Our target is a bacterial Rieske domain-containing protein.

Target sequence: MSFTPVLPRDDLRDGDMRSVHVDGRGVLIVRFNGEVYAYEDRCAHQGVPLSEGTLHGYVLACRAHEWLFDVRNGQGINPALAFLRRFPVKIEDGQVLVDVGAPAA

Starting nanobody, numbered sequentially like the target: DVQLVESGGGVVQPGGSLRLSCVASGYSGEFIIMGWYRQAPGKEREKVAHIYIFGSIYYADSAKGRFTISRDESKNTVYLQMNSLRPEDTAAYYCRAVGYEDKTDYWGQGTLVTVSS

Predicted complex (target, then binder):
Amino acid sequence: MSFTPVLPRDDLRDGDMRSVHVDGRGVLIVRFNGEVYAYEDRCAHQGVPLSEGTLHGYVLACRAHEWLFDVRNGQGINPALAFLRRFPVKIEDGQVLVDVGAPAA
Amino acid sequence: DVQLVESGGGVVQPGGSLRLSCVASGYSGEFIIMGWYRQAPGKEREKVAHIYIFGSIYYADSAKGRFTISRDESKNTVYLQMNSLRPEDTAAYYCRAVGYEDKTDYWGQGTLVTVSS
Repeated sequence: MSFTPVLPRDDLRDGDMRSVHVDGRGVLIVRFNGEVYAYEDRCAHQGVPLSEGTLHGYVLACRAHEWLFDVRNGQGINPALAFLRRFPVKIEDGQVLVDVGAPAA
Repeated sequence: DVQLVESGGGVVQPGGSLRLSCVASGYSGEFIIMGWYRQAPGKEREKVAHIYIFGSIYYADSAKGRFTISRDESKNTVYLQMNSLRPEDTAAYYCRAVGYEDKTDYWGQGTLVTVSS
């Protein structure tokens, strides 16, 4: 239930994603259009790391199964009813902070 | 308003070839998905092939090795080259596209493919 610093904001450019570990959890950090988002680093299908997938703009594809997600809100594009587990994010003193203790969004 | 228009359907003998085209108009931007579905009489609509925004391609098992999906490099046109056609490929073929800007699912009206001896 607290924000943990995970990486400097400037280490992440638009269109990049990065896998980090916070309190034993894999966390995917994504930057798009100046905004930073955090998700559990697991594809909704079979749990493979999302960091092994492909990112094009806001579209994130899971490596194994062509499941597509909108990284701006974690919602599935194909299939539409799938979703990613989102974590709260904030920026303080040039650092990206993530709260992995928050309830699933 | 966005429209998908298929063309290239027709009647062909077994072993023949057809090339389907689908032109998207009225949309500005990229497509996340462009592809083809088919529906035979009395059957459910099934996926045939997709091209995704990042360039990867999916083929259904029934299409692998016989069908090739491709896309105009800078345009909103997707093709399906169908070779070694069989009677079981007889169906209405529908174009599908999902817009990057609006995440909307667009469908064409279909083009009929008939494979008969």

Every structure and every effect on binding here is computed, and none is measured.

We begin with K103Q, computed against the starting baseline as strongly negative for binding. The binder's Lys103, in CDR3, lies against the target's Tyr58 and Ile77 and forms a salt bridge with Asp70, despite the like-charged Arg72 nearby. Glutamine gives up that charge pairing, which may be why the variant finds no reliable pose.

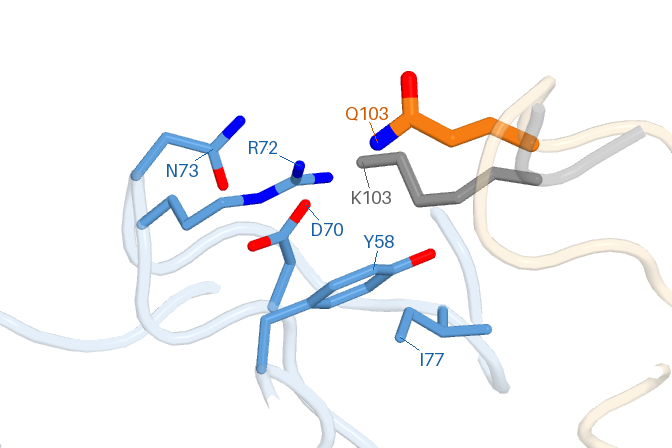
K103Q (old side chain gray, new orange) is laid onto the baseline pose near the target's Tyr58, Asp70 and Arg72 (blue). These views use one predicted model apiece and draw its polar contacts as dashes; some don't hold up in repeat predictions, and the text doesn't count them.

For I53V+Y100E+E101H, predicted affinity falls far below the baseline. The binder's Ile53 rests on the target's His56, while its Tyr100 covers Gly57, Tyr58 and Val59; its Glu101 has no lasting partner. Trading an aromatic ring for a charge could be costly, but without a dependable pose we cannot assign blame.

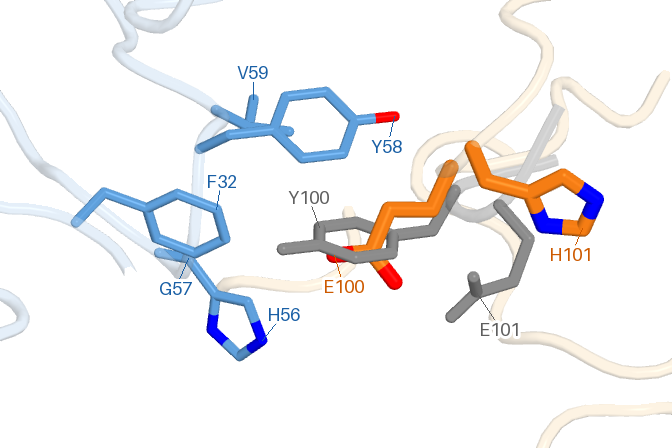
Y100E+E101H is overlaid on the baseline pose near the target's Gly57, Tyr58 and Val59.

Variant I53T, assessed against the target, shows a predicted loss in affinity. Threonine is shorter and more polar than this CDR2 isoleucine, so it probably covers the target's His56 ring less well. Its placement is uncertain.

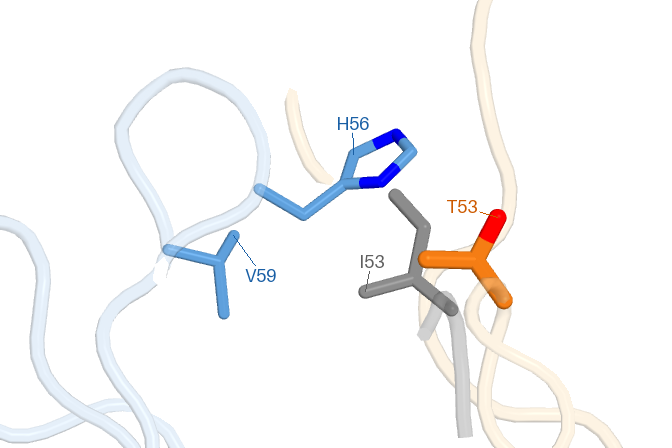
I53T is overlaid on the baseline pose beside the target's His56 and Val59.

I33V+Y52L+I53W+Y100G computes as sharply negative for binding. In the baseline, the binder's Ile33 meets the target's Leu68 and Asn78, and its Tyr52 meets Glu66 and Leu68. Both shrink, position 53 swells and position 100 loses its side chain. No convincing complex emerges.

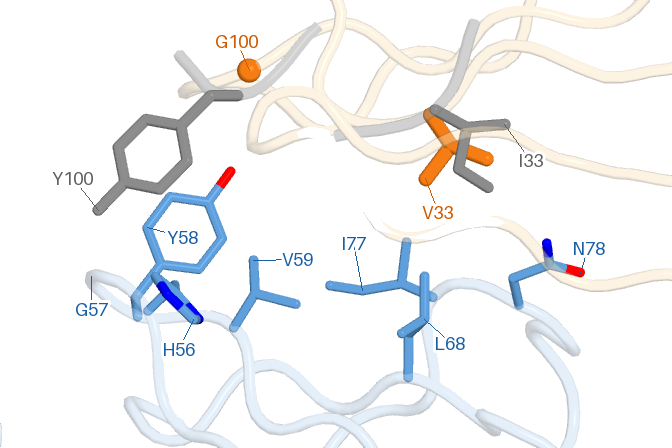
Y100G+I33V is shown with the target's Tyr58, Val59, Leu68 and Asn78.

With Y52R+R96Y+K103Y, expected affinity declines steeply. The binder's Arg96 only grazes the target's Asn78, so the likelier costs are losing the Asp70 salt bridge and putting a charge by the target's hydrophobic Leu68. The pose is too uncertain to check.

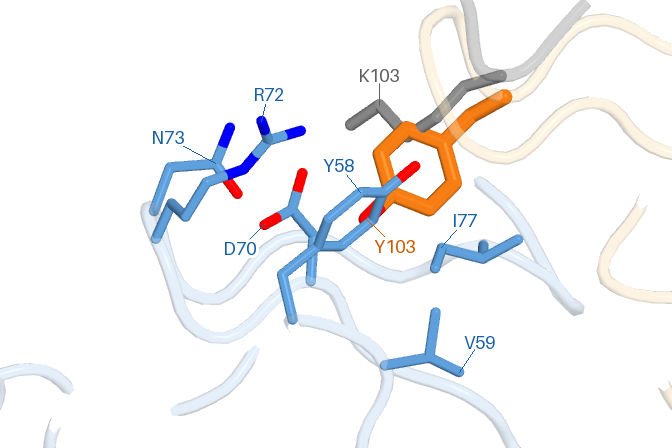
K103Y is overlaid on the baseline pose near the target's Tyr58, Asp70 and Ile77.

Variant R96K+V98T+Y100N+E101G brings a large predicted loss and no settled pose. Of these CDR3 residues, only Tyr100 has substantial contacts; Val98 merely brushes the target's Ile77. The missing ring is a natural suspect, although glycine may also loosen the loop.

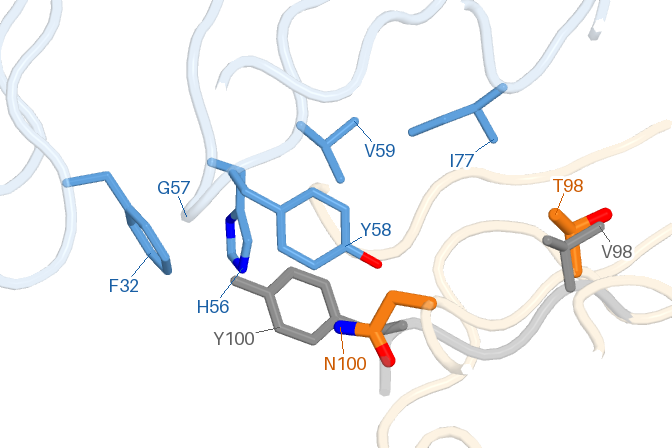
Y100N+V98T is overlaid on the baseline pose near the target's Tyr58, Val59 and Ile77.

Computed against the baseline, Y52R+I53V+S56F is strongly negative for binding. This CDR2 design alters the side chains on the target's Leu68 and His56, and adds bulk where serine only skims Glu66. It docks unreliably, so the effects remain entangled.

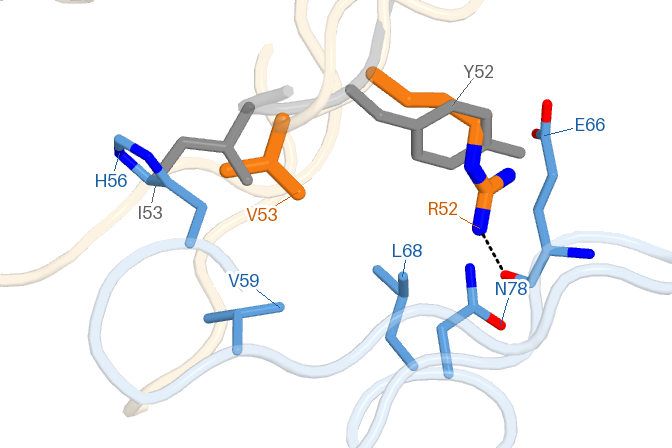
Y52R+I53V is shown with the target's His56, Glu66 and Leu68.

For I32M, predicted affinity drops far below the baseline, and the pose becomes doubtful. The binder's Ile32, in CDR1, nestles against the target's Tyr58, Val59 and Ile77. Methionine is also hydrophobic, but unbranched and flexible, which suggests that shape matters here.

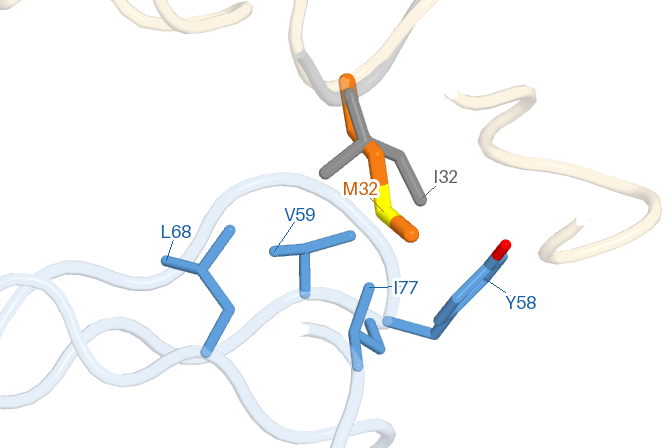
I32M is overlaid on the baseline pose among the target's Tyr58, Val59 and Ile77.

Variant E30D+Y52E+Y100F+K103P gives a large modelled loss in affinity, with no trustworthy pose. The binder's Glu30 hydrogen-bonds to the target's His56, and aspartate may fall short. The design also puts an acid near the target's Glu66 and removes the salt bridge, so we cannot judge phenylalanine at 100 separately.

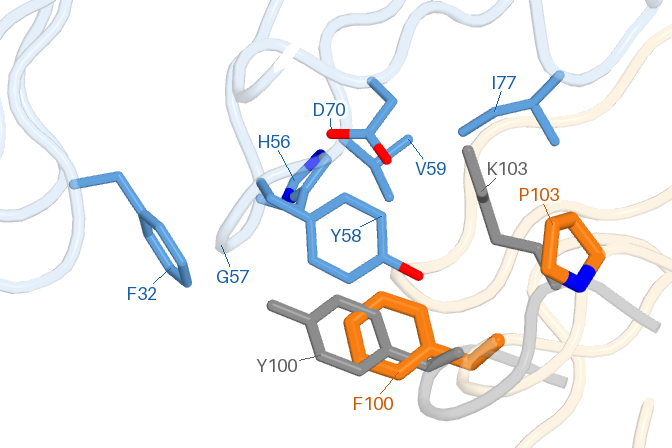
Y100F+K103P is shown with the target's Tyr58, Val59, Asp70 and Ile77.

Y52R+F54R+R96H+Y100V comes out heavily negative for predicted binding. The binder's Phe54 lies on the target's Thr54 and Ala61, small residues with no charge to complement arginine. Stripping aromatic rings from both CDR2 and CDR3 plausibly explains why no firm pose remains.

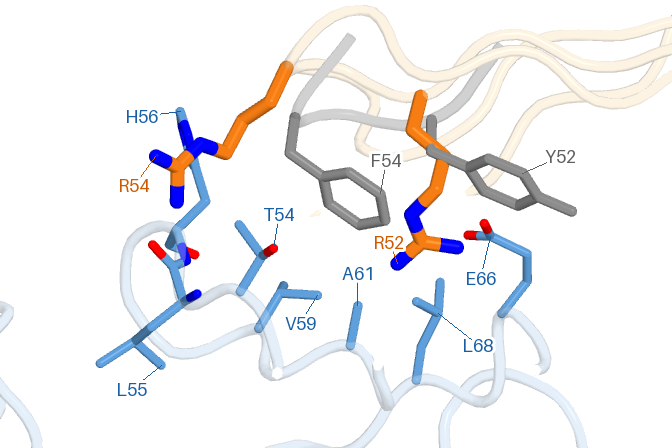
F54R+Y52R is overlaid on the baseline pose near the target's Thr54, Ala61 and Leu68.

With E30L+I53P+F54Y+Y100N, expected affinity again declines sharply. Leucine cannot keep the hydrogen bond to the target's His56, proline constrains CDR2, and asparagine offers less surface than Tyr100. Amid all this, and with an unresolved pose, the added hydroxyl at 54 cannot be assessed.

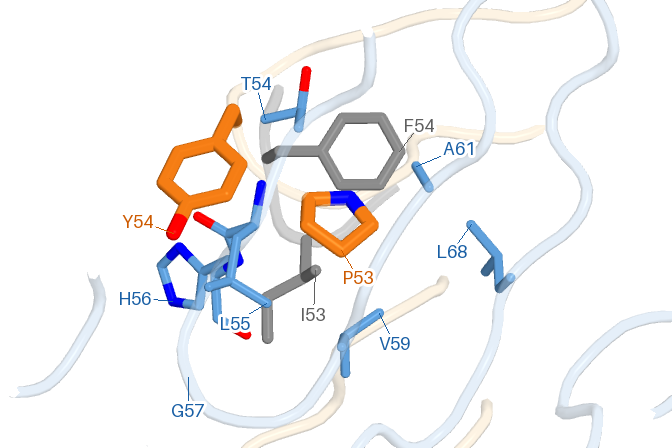
F54Y+I53P is overlaid on the baseline pose near the target's Thr54, His56 and Ala61.

Variant I53S shows a predicted loss in affinity. Serine loses hold of the target's His56, and the change spreads: the binder's Glu30 drops its bond to His56, Ile32 leaves Tyr58, and Phe54 leaves Thr54. New hydrogen bonds, from the binder's Tyr52 to the Glu66 backbone and Asn78, and from its Arg96 to Asn78, apparently fail to compensate. As with threonine, small and polar seems a poor match.

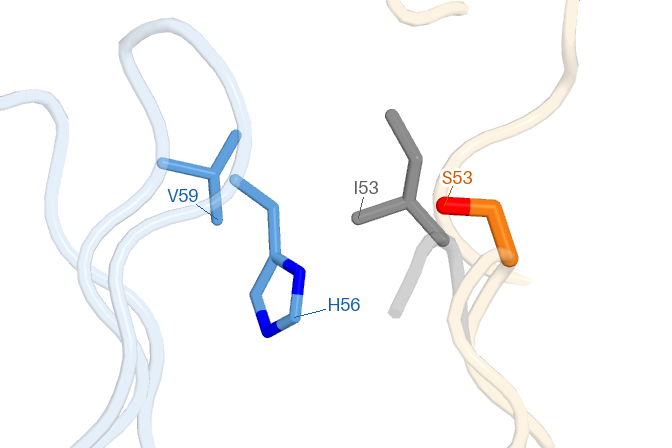
I53S is shown beside the target's His56 and Val59.

Y100P computes as strongly negative for binding, leaving no credible pose. The binder's Tyr100 both covers the target's Gly57 to Val59 and hydrogen-bonds with Tyr58 through backbone atoms. Proline removes the aromatic ring and the backbone NH, and either could matter.

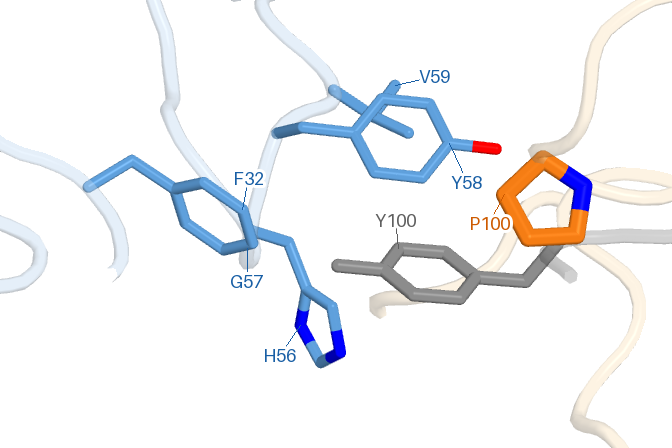
Y100P is overlaid on the baseline pose near the target's Gly57, Tyr58 and Val59.

For F54H+S56F+Y100L, predicted affinity sinks well below the baseline. Histidine brings polarity to the target's Thr54 and Ala61, phenylalanine adds bulk near Glu66, and leucine lacks a flat face for Tyr58. These remain possibilities, since the model cannot place the binder with confidence.

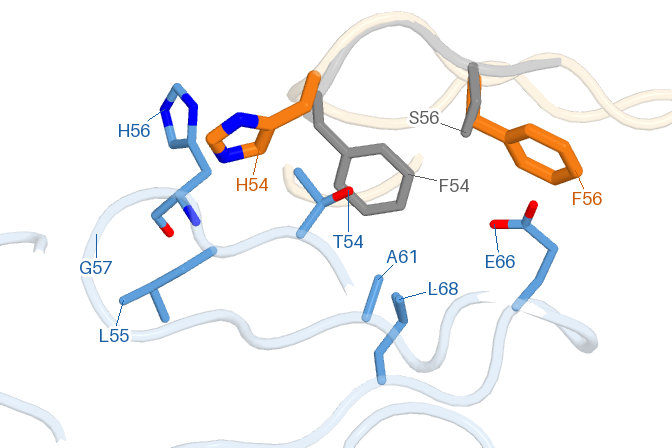
F54H+S56F is overlaid on the baseline pose near the target's Thr54, Ala61 and Glu66.

Variant G99A yields a predicted gain in affinity and becomes the baseline. Glycine and alanine alike only brush the target's Tyr58, so contacts at this position don't explain it. Alanine may stiffen CDR3 right beside Tyr100.

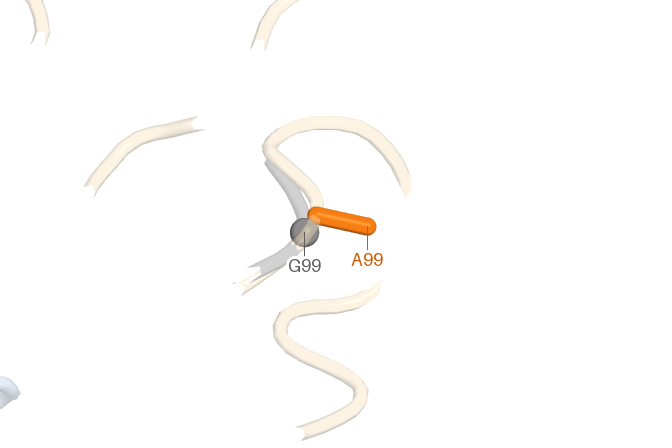
G99A is shown with no target residue close enough to draw.

Computed against this new baseline, E30I+I53E+F54S+K103N is strongly negative for binding. The binder's Phe54 now spans the target's Thr54, Leu55, His56, Val59 and Ala61, far more than serine could cover. The side chains holding His56 and Asp70 change too, and no dependable pose survives.

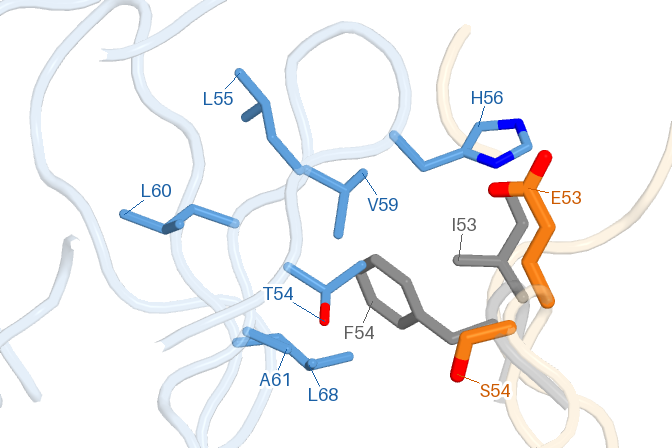
F54S+I53E is overlaid on the baseline pose near the target's Leu55, His56, Val59 and Ala61.

With G29D+I57T+Y58N, predicted affinity improves on the baseline, and we carry all three forward. Binder positions 29 and 57 have no persistent target contact before or after, and its position 58 just skims the target's Glu66 either way. The contacts offer no explanation, and no single replacement can take credit.

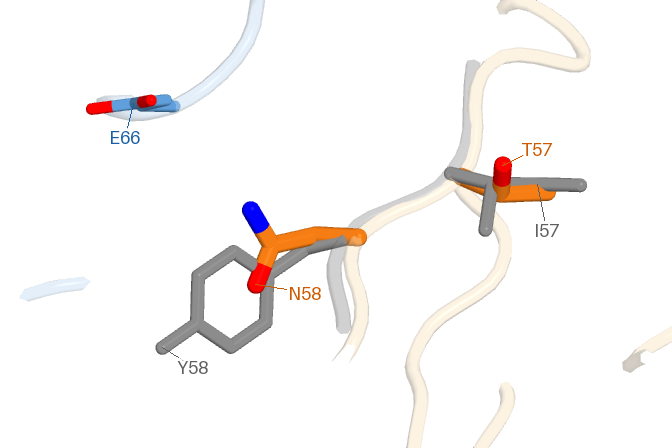
Y58N+I57T is shown near the target's Glu66.

Variant Y52N+S56R+V98L+K103Q shows a predicted gain in affinity and is kept. On the binder, Asn52 only grazes the target's Glu66 and Leu68, where tyrosine rested on Leu68. Position 56 trades contact with the target's His65 for light touches on Thr54, Ala61, Cys62 and Arg63, and Leu98 just reaches Ile77. Gln103 hydrogen-bonds to Asp70 in place of the salt bridge, shedding both the packing on Tyr58 and Ile77 and the like charge near Arg72.

Meanwhile, the binder's His50 gains a hydrogen bond to Glu66 and its Phe54 extends onto Leu68, perhaps using room the tyrosine vacates. Notice that K103Q alone was strongly unfavorable in the starting design: its effect may depend on context, or its companions may outweigh it.

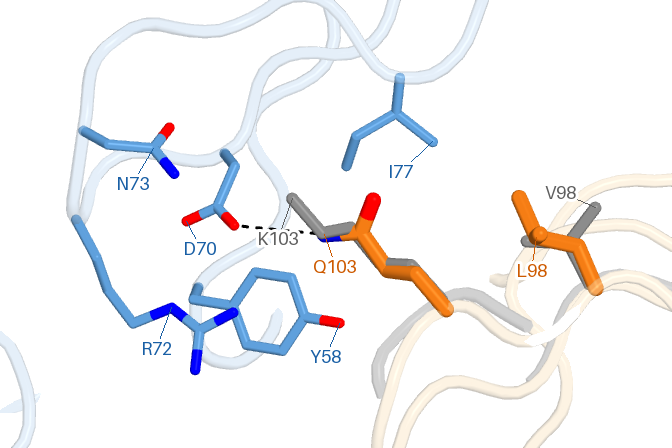
K103Q+V98L is shown with the target's Asp70, Arg72 and Ile77.

That gives us the best design overall, G29D+Y52N+S56R+I57T+Y58N+V98L+G99A+K103Q, with a confidently modelled interface and predicted binding far better than at the start.

Final sequence: DVQLVESGGGVVQPGGSLRLSCVASGYSDEFIIMGWYRQAPGKEREKVAHINIFGRTNYADSAKGRFTISRDESKNTVYLQMNSLRPEDTAAYYCRALAYEDQTDYWGQGTLVTVSS

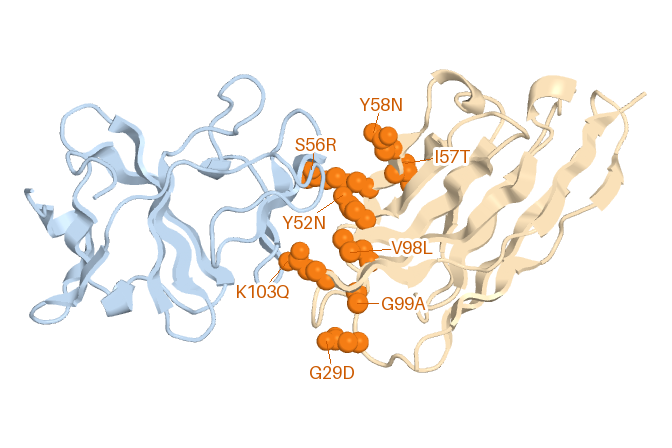
The final complex shows the target in pale blue, the binder in pale orange and the changed side chains as orange spheres.

So what does this target want? The predictions favor a hydrophobic core on the binder: branched Ile32 against the target's Tyr58, Val59 and Ile77, Ile33 against Leu68 and Asn78, and nonpolar Ile53 on His56. They favor keeping aromatic Phe54 across the patch from Thr54 to Leu68, and Tyr100 on Tyr58 and Val59 with its backbone free to hydrogen-bond. The case for Ile33 and Phe54 is less direct, since neither is replaced alone.

Around that core, they favor polar partners: the binder's Glu30 for the target's His56, His50 and Asn58 beside Glu66, and a hydrogen-bond donor at 103 for Asp70. Alanine is preferred to glycine at 99.

They disfavor methionine at 32, small polar residues at 53, proline at 100, and glutamine at 103 without other changes. Every design that replaces Tyr100 fares much worse, while the predicted gains all leave that core intact and work around its edges.